Minibinder design against a Chloroflexota hydrogenase maturation protease

The target is a hydrogenase maturation protease from Chloroflexota.

Target sequence: MEASRNDSASPLNITSADWQNLPRTLIVGYGNPDRQDDGVAWQVLHTIAQRFQIPISSDTDLGIFPEGNQLDFWFNLQLMPEMAPDMVEYERICFIDAHTGAIPQQIRIEPIQSKFQNSPLTHHLTPETIVSMLEHLYQHTPQAILVSIRGYQFRFERSLSPETYILSQQAAERIISWILSGQIEE

Starting binder sequence: MDEEEIKKIVREILEEVKDEVSSDELYEVALIIGKLLYYLSENGIISSDEFMELLEYVVDVAFEIIRKR

Structure prediction before any mutation:
């Protein structure tokens, strides 16, 4: 099944031998795929999975896939506290979301620092909060990064704007490099 | 409309300019082409599926050129 996705002219597909000995890594995307560029994280997951020749479902509600590998993927509309117990299994976690221009970079990649969080509940759970939950409730401290990708259009439609699609591919390449090397590259 | 013929033209354009532009400029060329494709889709000239397939091709070719540098 995995080989059926190699008809594209992608000369740098990554084989299982290249990544099976790396630290267990989870790529977590969140956002709304029905709101155009707010779905960019889903596109990034698809792009990475294709490069690693990992089958990917069109159904965003399947939980972790392919489950039990050194590289797994998880997509949700938003981060939820019930995701934390399953994240304990991973040494490294990459969170991916969209931003609307509040960040000056079109793609910002930053380490998530586990800091004491004593704030009241927010409207949405953040990657920093879920990492804090892993540390304090599950005694688990993964290497975690956040990748924030600029969205430009947020209409009720599933296709990305050309700008955000290009950014999604650039972000995917940087995340792949991080998966393989452990380093955030410019 | 012949999608494969459009892909050939896209590759020709990107290959023609590749030695005259930086990688950032090549992404700008790809973006201009992508915006054209988006407007063709918005006006019903190509389908949404055709738009995504062609946009993917434009970006794949641009990445291919950049990786060879």
């Amino acid at each position: 099944m995995e080989a059926s996705r190699n008809d594209s002219a992608s000369p740098l597909n990554i084989t299982s031998a290249d990544w099976q000995n790396l630290p267990r890594t989870l790529i977590v995307g969140y956002g709304n795929p029905d709101r155009q560029d707010d779905g960019v994280a889903w596109q990034v997951l698809h792009t990475i999975a294709q490069r690693f020749q990992i089958p990917i479902s069109s159904d965003t509600d399947l939980g972790i896939f392919p489950e039990g590998n050194q590289l797994d993927f998880w997509f949700n509309l938003q981060l939820m506290p019930e995701m934390a117990p399953d994240m304990v299994e991973y040494e490294r976690i990459c969170f991916i979301d969209a931003h609307t221009g509040a960040i000056p970079q079109q793609i910002r990649i930053e380490p998530i620092q586990s800091k004491f969080q004593n704030s009241p509940l927010t409207h949405h759970l953040t990657p920093e909060t879920i990492v804090s939950m892993l540390e304090h409730l599950y005694q688990h401290t993964p290497q975690a990064i956040l990748v924030s990708i600029r969205g430009y259009q947020f209409r009720f439609e599933r296709s990305l704007s050309p700008e955000t699609y290009i950014l999604s591919q650039q972000a995917a390449e940087r995340i792949i490099s991080w998966i393989l090397s452990g380093q955030i590259e410019e | 409309m012949d999608e494969e013929e459009i892909k050939k033209i896209v590759r020709e354009i990107l290959e023609e300019v590749k030695d005259e532009v930086s990688s950032d400029e090549l992404y700008e060329v790809a973006l201009i082409i992508g915006k054209l494709l988006y407007y063709l889709s918005e006006n019903g000239i190509i389908s949404s599926d055709e738009f995504m397939e062609l946009l993917e091709y434009v970006v794949d070719v641009a990445f291919e050129i950049i990786r060879k540098r």

All structures here are computed models, and all binding outcomes are predictions drawn from them.

The first mutant changes the binder's L to W at position 31 and V to W at position 59, and is predicted to weaken binding greatly. L31 rests against the target's P162, E163 and I166, and V59 against its Y165 and Q169. The mutant cannot be placed reliably, perhaps because tryptophan is too bulky at one or both sites.

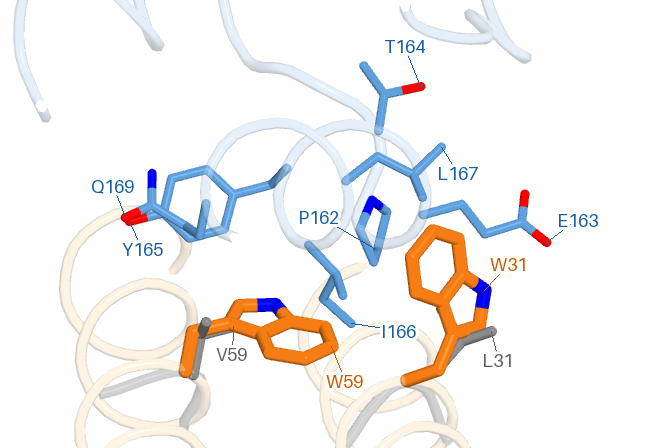
W31 and W59 are overlaid on the earlier pose near target P162 to L167 and Q169, with old side chains gray, new ones orange and target residues blue. These views use one predicted model apiece and draw its polar contacts as dashes; a bond that most other predictions lack is treated as absent in the text.

Changing E to D at position 56 is expected to give a much weaker binder. E56 lies against the target's Y165, while the mutant has no dependable pose. Aspartate keeps the charge but is one carbon shorter, so reach may matter here.

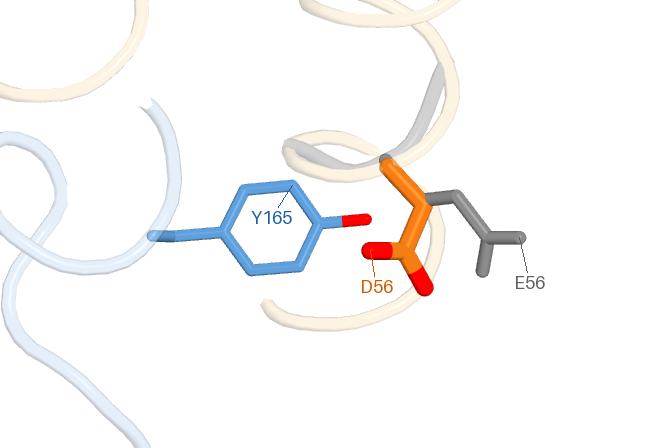
E to D at position 56 is overlaid on the earlier pose beside target Y165.

With L to Y at position 31 and Y to L at position 38, binding is predicted to weaken sharply. Both original residues touch the target's P162, and Y38 also hydrogen bonds to its R155, which leucine cannot do. The mutant's placement is uncertain, and neither mutation can be singled out.

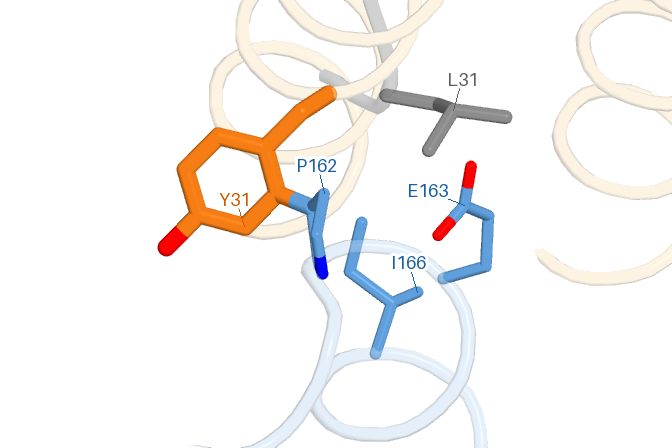
L to Y at position 31 is shown with target P162, E163 and I166.

A mutant with G to F at position 34 and L to F at position 55 is expected to bind far more weakly. G34 grazes the target's P162, and L55 sits against its P162 and Y165. No convincing pose emerges, possibly because the added rings crowd the proline.

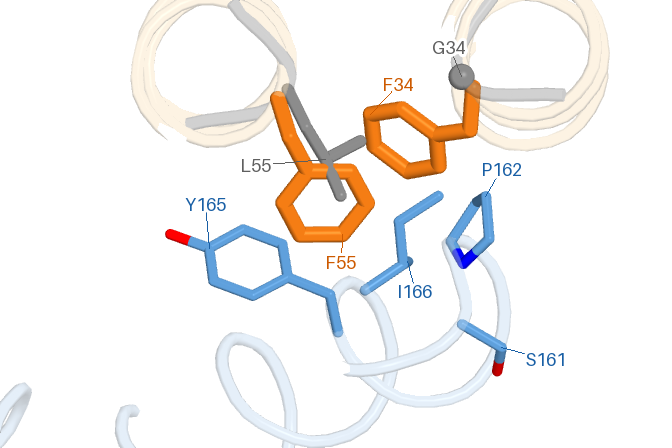
F34 and F55 are overlaid on the earlier pose near target S161, P162, Y165 and I166.

F to Y at position 51 is predicted to strengthen binding greatly. F51, in the binder's third helix, contacts the target's P162. Y51 lies against the target's S159 and hydrogen bonds to the backbone of L160. The added hydroxyl probably anchors the ring to this loop, and the mutant becomes the best design so far.

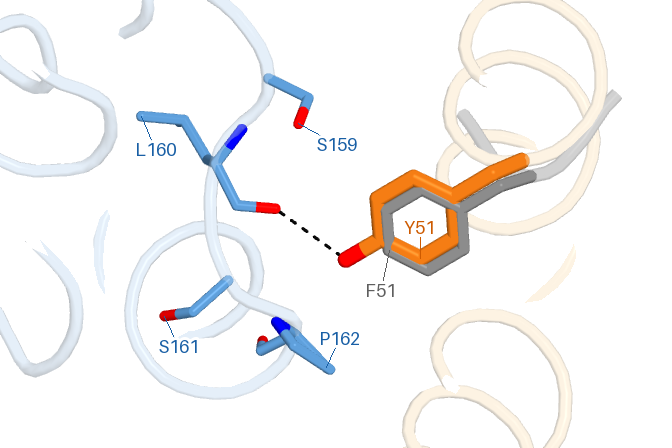
F to Y at position 51 is shown with target S159, L160, S161 and P162.

Combining Y to A at position 51 with E to Q at position 56 gives a much weaker predicted binder. Q56 still touches the target's Y165, but A51 loses its hold on the loop and the binder shifts. Its Y38 trades the target's R155 for the L160 backbone, its E42 loses a salt bridge to R155, and its M52 leaves S159. Removing the tyrosine is a likely cause, though it is not tested alone.

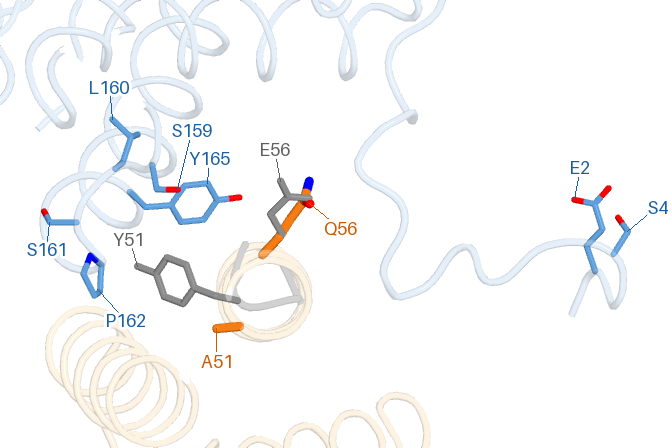
A51 and Q56 are shown near target S159 to P162 and Y165.

R to Y at position 11, together with E to K at position 53, leaves predicted binding about the same. Neither position makes lasting contact with the target before or after, and the mutations are not kept.

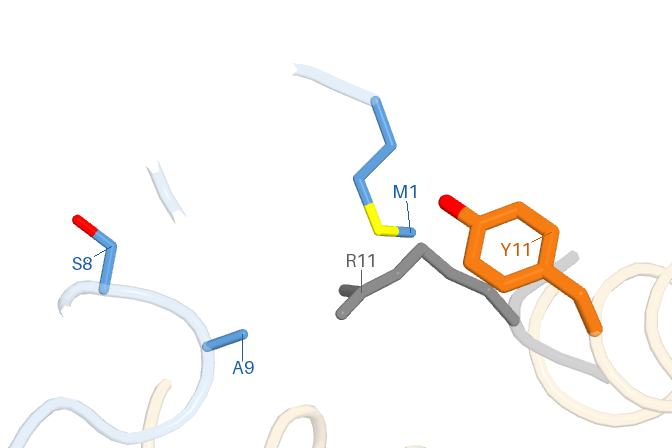
R to Y at position 11 is shown with target M1, S8 and A9.

Binding is predicted to weaken greatly with L to E at position 55 and Y to G at position 57. L55 covers the target's P162 and Y165, whereas Y57 has no persistent contact. The mutant's pose is unresolved. A charge may suit that hydrophobic patch poorly, and glycine may also loosen the helix.

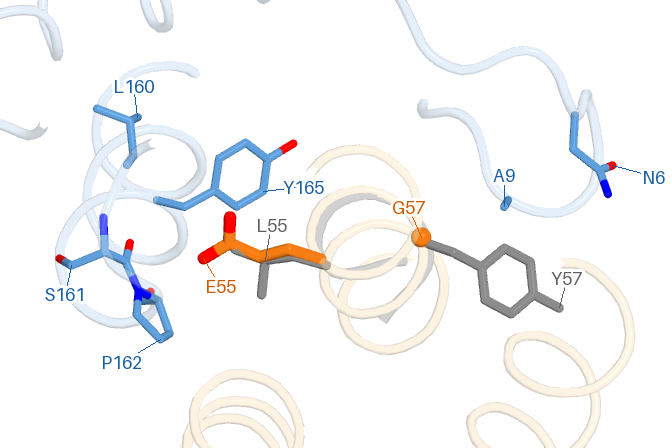
E55 and G57 are overlaid on the earlier pose near target L160 to P162 and Y165.

M to N at position 52 with D to Q at position 60 is expected to make little difference to binding. M52 lies against the target's S159 and Y165, while N52 hydrogen bonds to S159, and Q60 newly brushes its A9. The binder's Y38 gains a hydrogen bond to the target's Q153, and its E56 leaves Y165. These exchanges may cancel out, and neither mutation is kept.

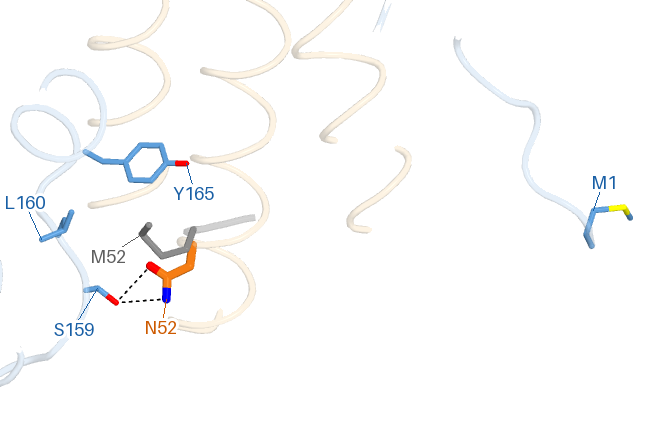
M to N at position 52 is shown with target S159, L160 and Y165.

Pairing Y to A at position 51 with D to W at position 60 is predicted to weaken binding severely. W60 reaches the target's P11, where D60 had no regular partner, but A51 again gives up S159 and L160. The binder's Y38 and E42 also lose R155, and its M52 loses S159. The repeated pattern suggests that Y51 steadies neighboring contacts.

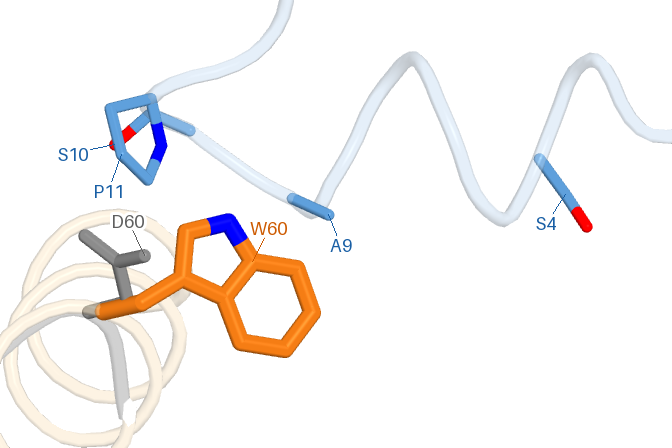
D to W at position 60 is shown with target S4, A9, S10 and P11.

L to K at position 31 is expected to make a weaker binder. K31 keeps the target's E163 and I166, adds L167 and hydrogen bonds to Q106, but leaves P162. The pose shifts, bringing the binder's L55 onto I166 while breaking its E42 salt bridge and the Y51 hydrogen bond. The new contacts apparently do not make up for those lost.

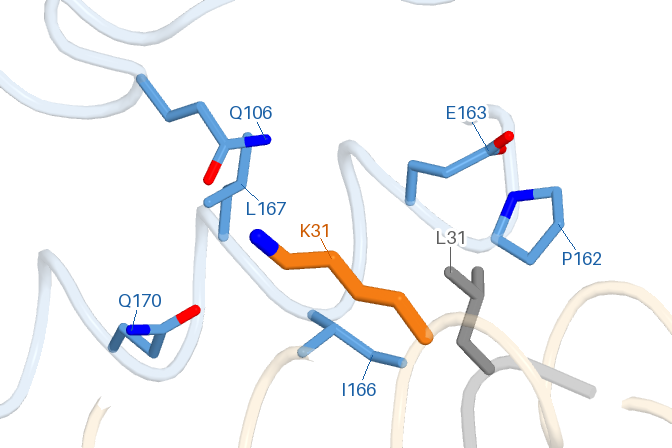
L to K at position 31 is shown with target Q106, P162, E163, I166 and L167.

Y to I at position 27 and S to V at position 48 are together predicted to strengthen binding. Y27 rests on the target's Q170, while I27 only skims I166 and Q170. S48 hardly reaches the target's S159, whereas V48 settles against E157, and the binder's Y51 loses its S159 contact. Valine's added nonpolar surface may help, but the two mutations cannot be separated. Both carry forward in the new best design so far.

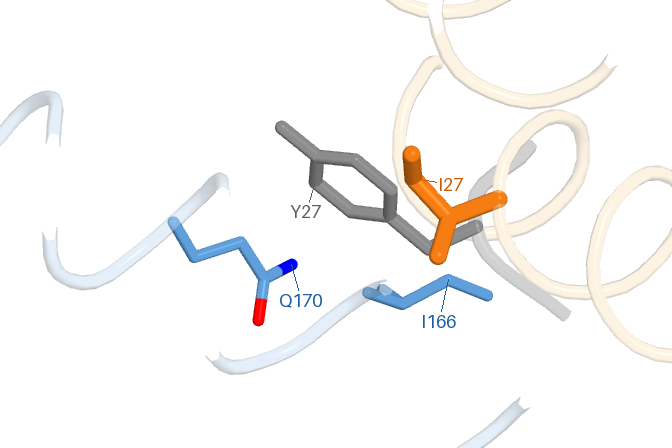
Y to I at position 27 is shown with target I166 and Q170.

On this background, M to N at position 52 alone is predicted to leave binding essentially unchanged. M52 touches the target's S159, L160 and Y165. N52 keeps only S159 among these but hydrogen bonds to the R158 backbone, and the binder's Y51 regains S159. Polar contact seems able to replace packing here, and methionine stays.

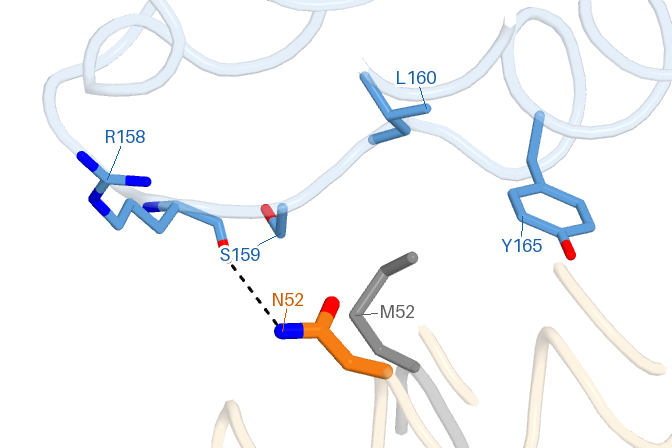
M to N at position 52 is shown with target R158, S159, L160 and Y165.

A far weaker binder is expected from V to A at position 48 with E to L at position 56. A48 loses the target's E157, L56 still meets its Y165, and the binder's Y51 regains S159. These modest changes do not explain so large a drop, and either mutation could be responsible.

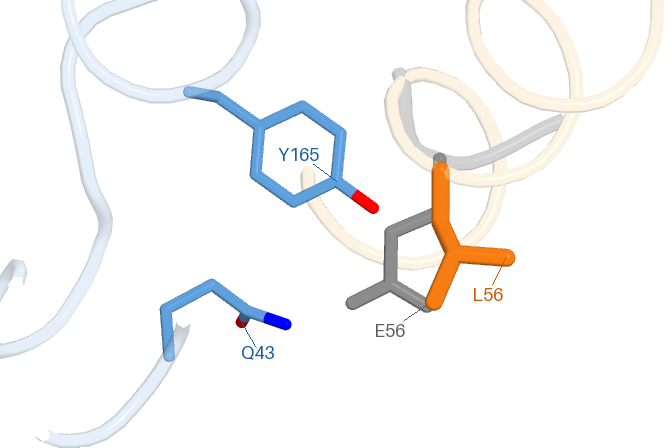
E to L at position 56 is shown with target Q43 and Y165.

V to E at position 61 has little predicted effect on binding. Neither side chain engages the target, although the binder's Y38 loses a hydrogen bond to the target's Q36. Valine is retained.

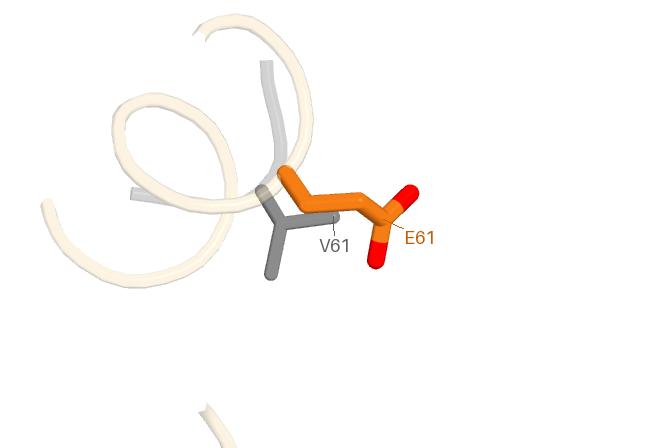
V to E at position 61 is shown, with no target residue close enough to draw.

Changing A to E at position 30 and E to M at position 42 is predicted to weaken binding drastically. A30 lightly touches the target's I166, and E42 forms a salt bridge with its R155, despite the like charge of E157 nearby. The model cannot settle on a pose. Losing the bridge, or forcing a charge against I166, could account for this.

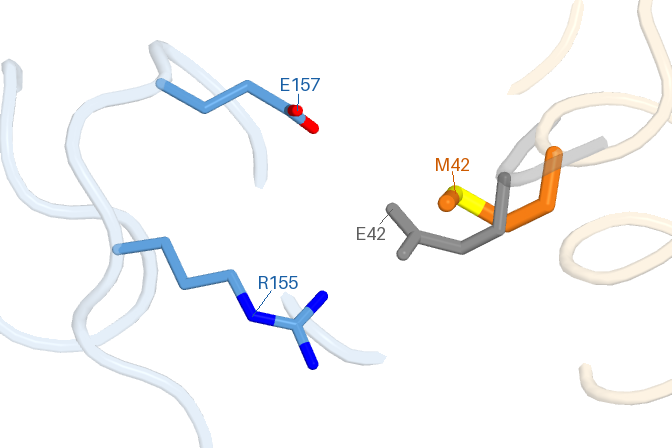
E to M at position 42 is overlaid on the earlier pose near target R155 and E157.

The best design overall carries Y to I at position 27, S to V at position 48 and F to Y at position 51. It is expected to be a much stronger binder than the start, and its modeled interface is confident.

Final binder sequence: MDEEEIKKIVREILEEVKDEVSSDELIEVALIIGKLLYYLSENGIISVDEYMELLEYVVDVAFEIIRKR

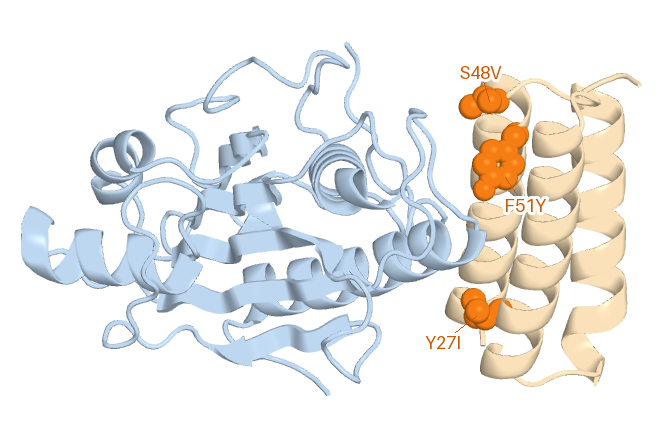
The final complex is shown with the target pale blue, the binder pale orange and side chains that differ from the start as orange spheres.

The predictions favor a binder whose second and third helices cover the target's P162 to Q170 and hold the loop just before it. The clearest preference is for tyrosine at binder position 51, with its ring against the target's P162 and its hydroxyl available to the L160 backbone. Medium-sized aliphatic residues, the binder's L31, L55 and V59, cover P162, Y165 and I166, with Y38 also on P162 and F63 on Q169 and Q170. The binder's K35 and E42 form salt bridges with the target's E163 and R155. Glutamate is favored over aspartate at binder position 56, I27 and V48 are favored as a pair, and position 52 accepts methionine or asparagine.

The predictions argue against lysine at binder position 31 and against trimming Y51 to alanine. On the evidence of paired mutations only, they also discourage larger aromatic residues at positions 31, 34, 55 and 59, acidic residues at 30 and 55, and removing the charge at 42. The changes tried away from the interface, at positions 11, 53 and 61, bring no predicted gain.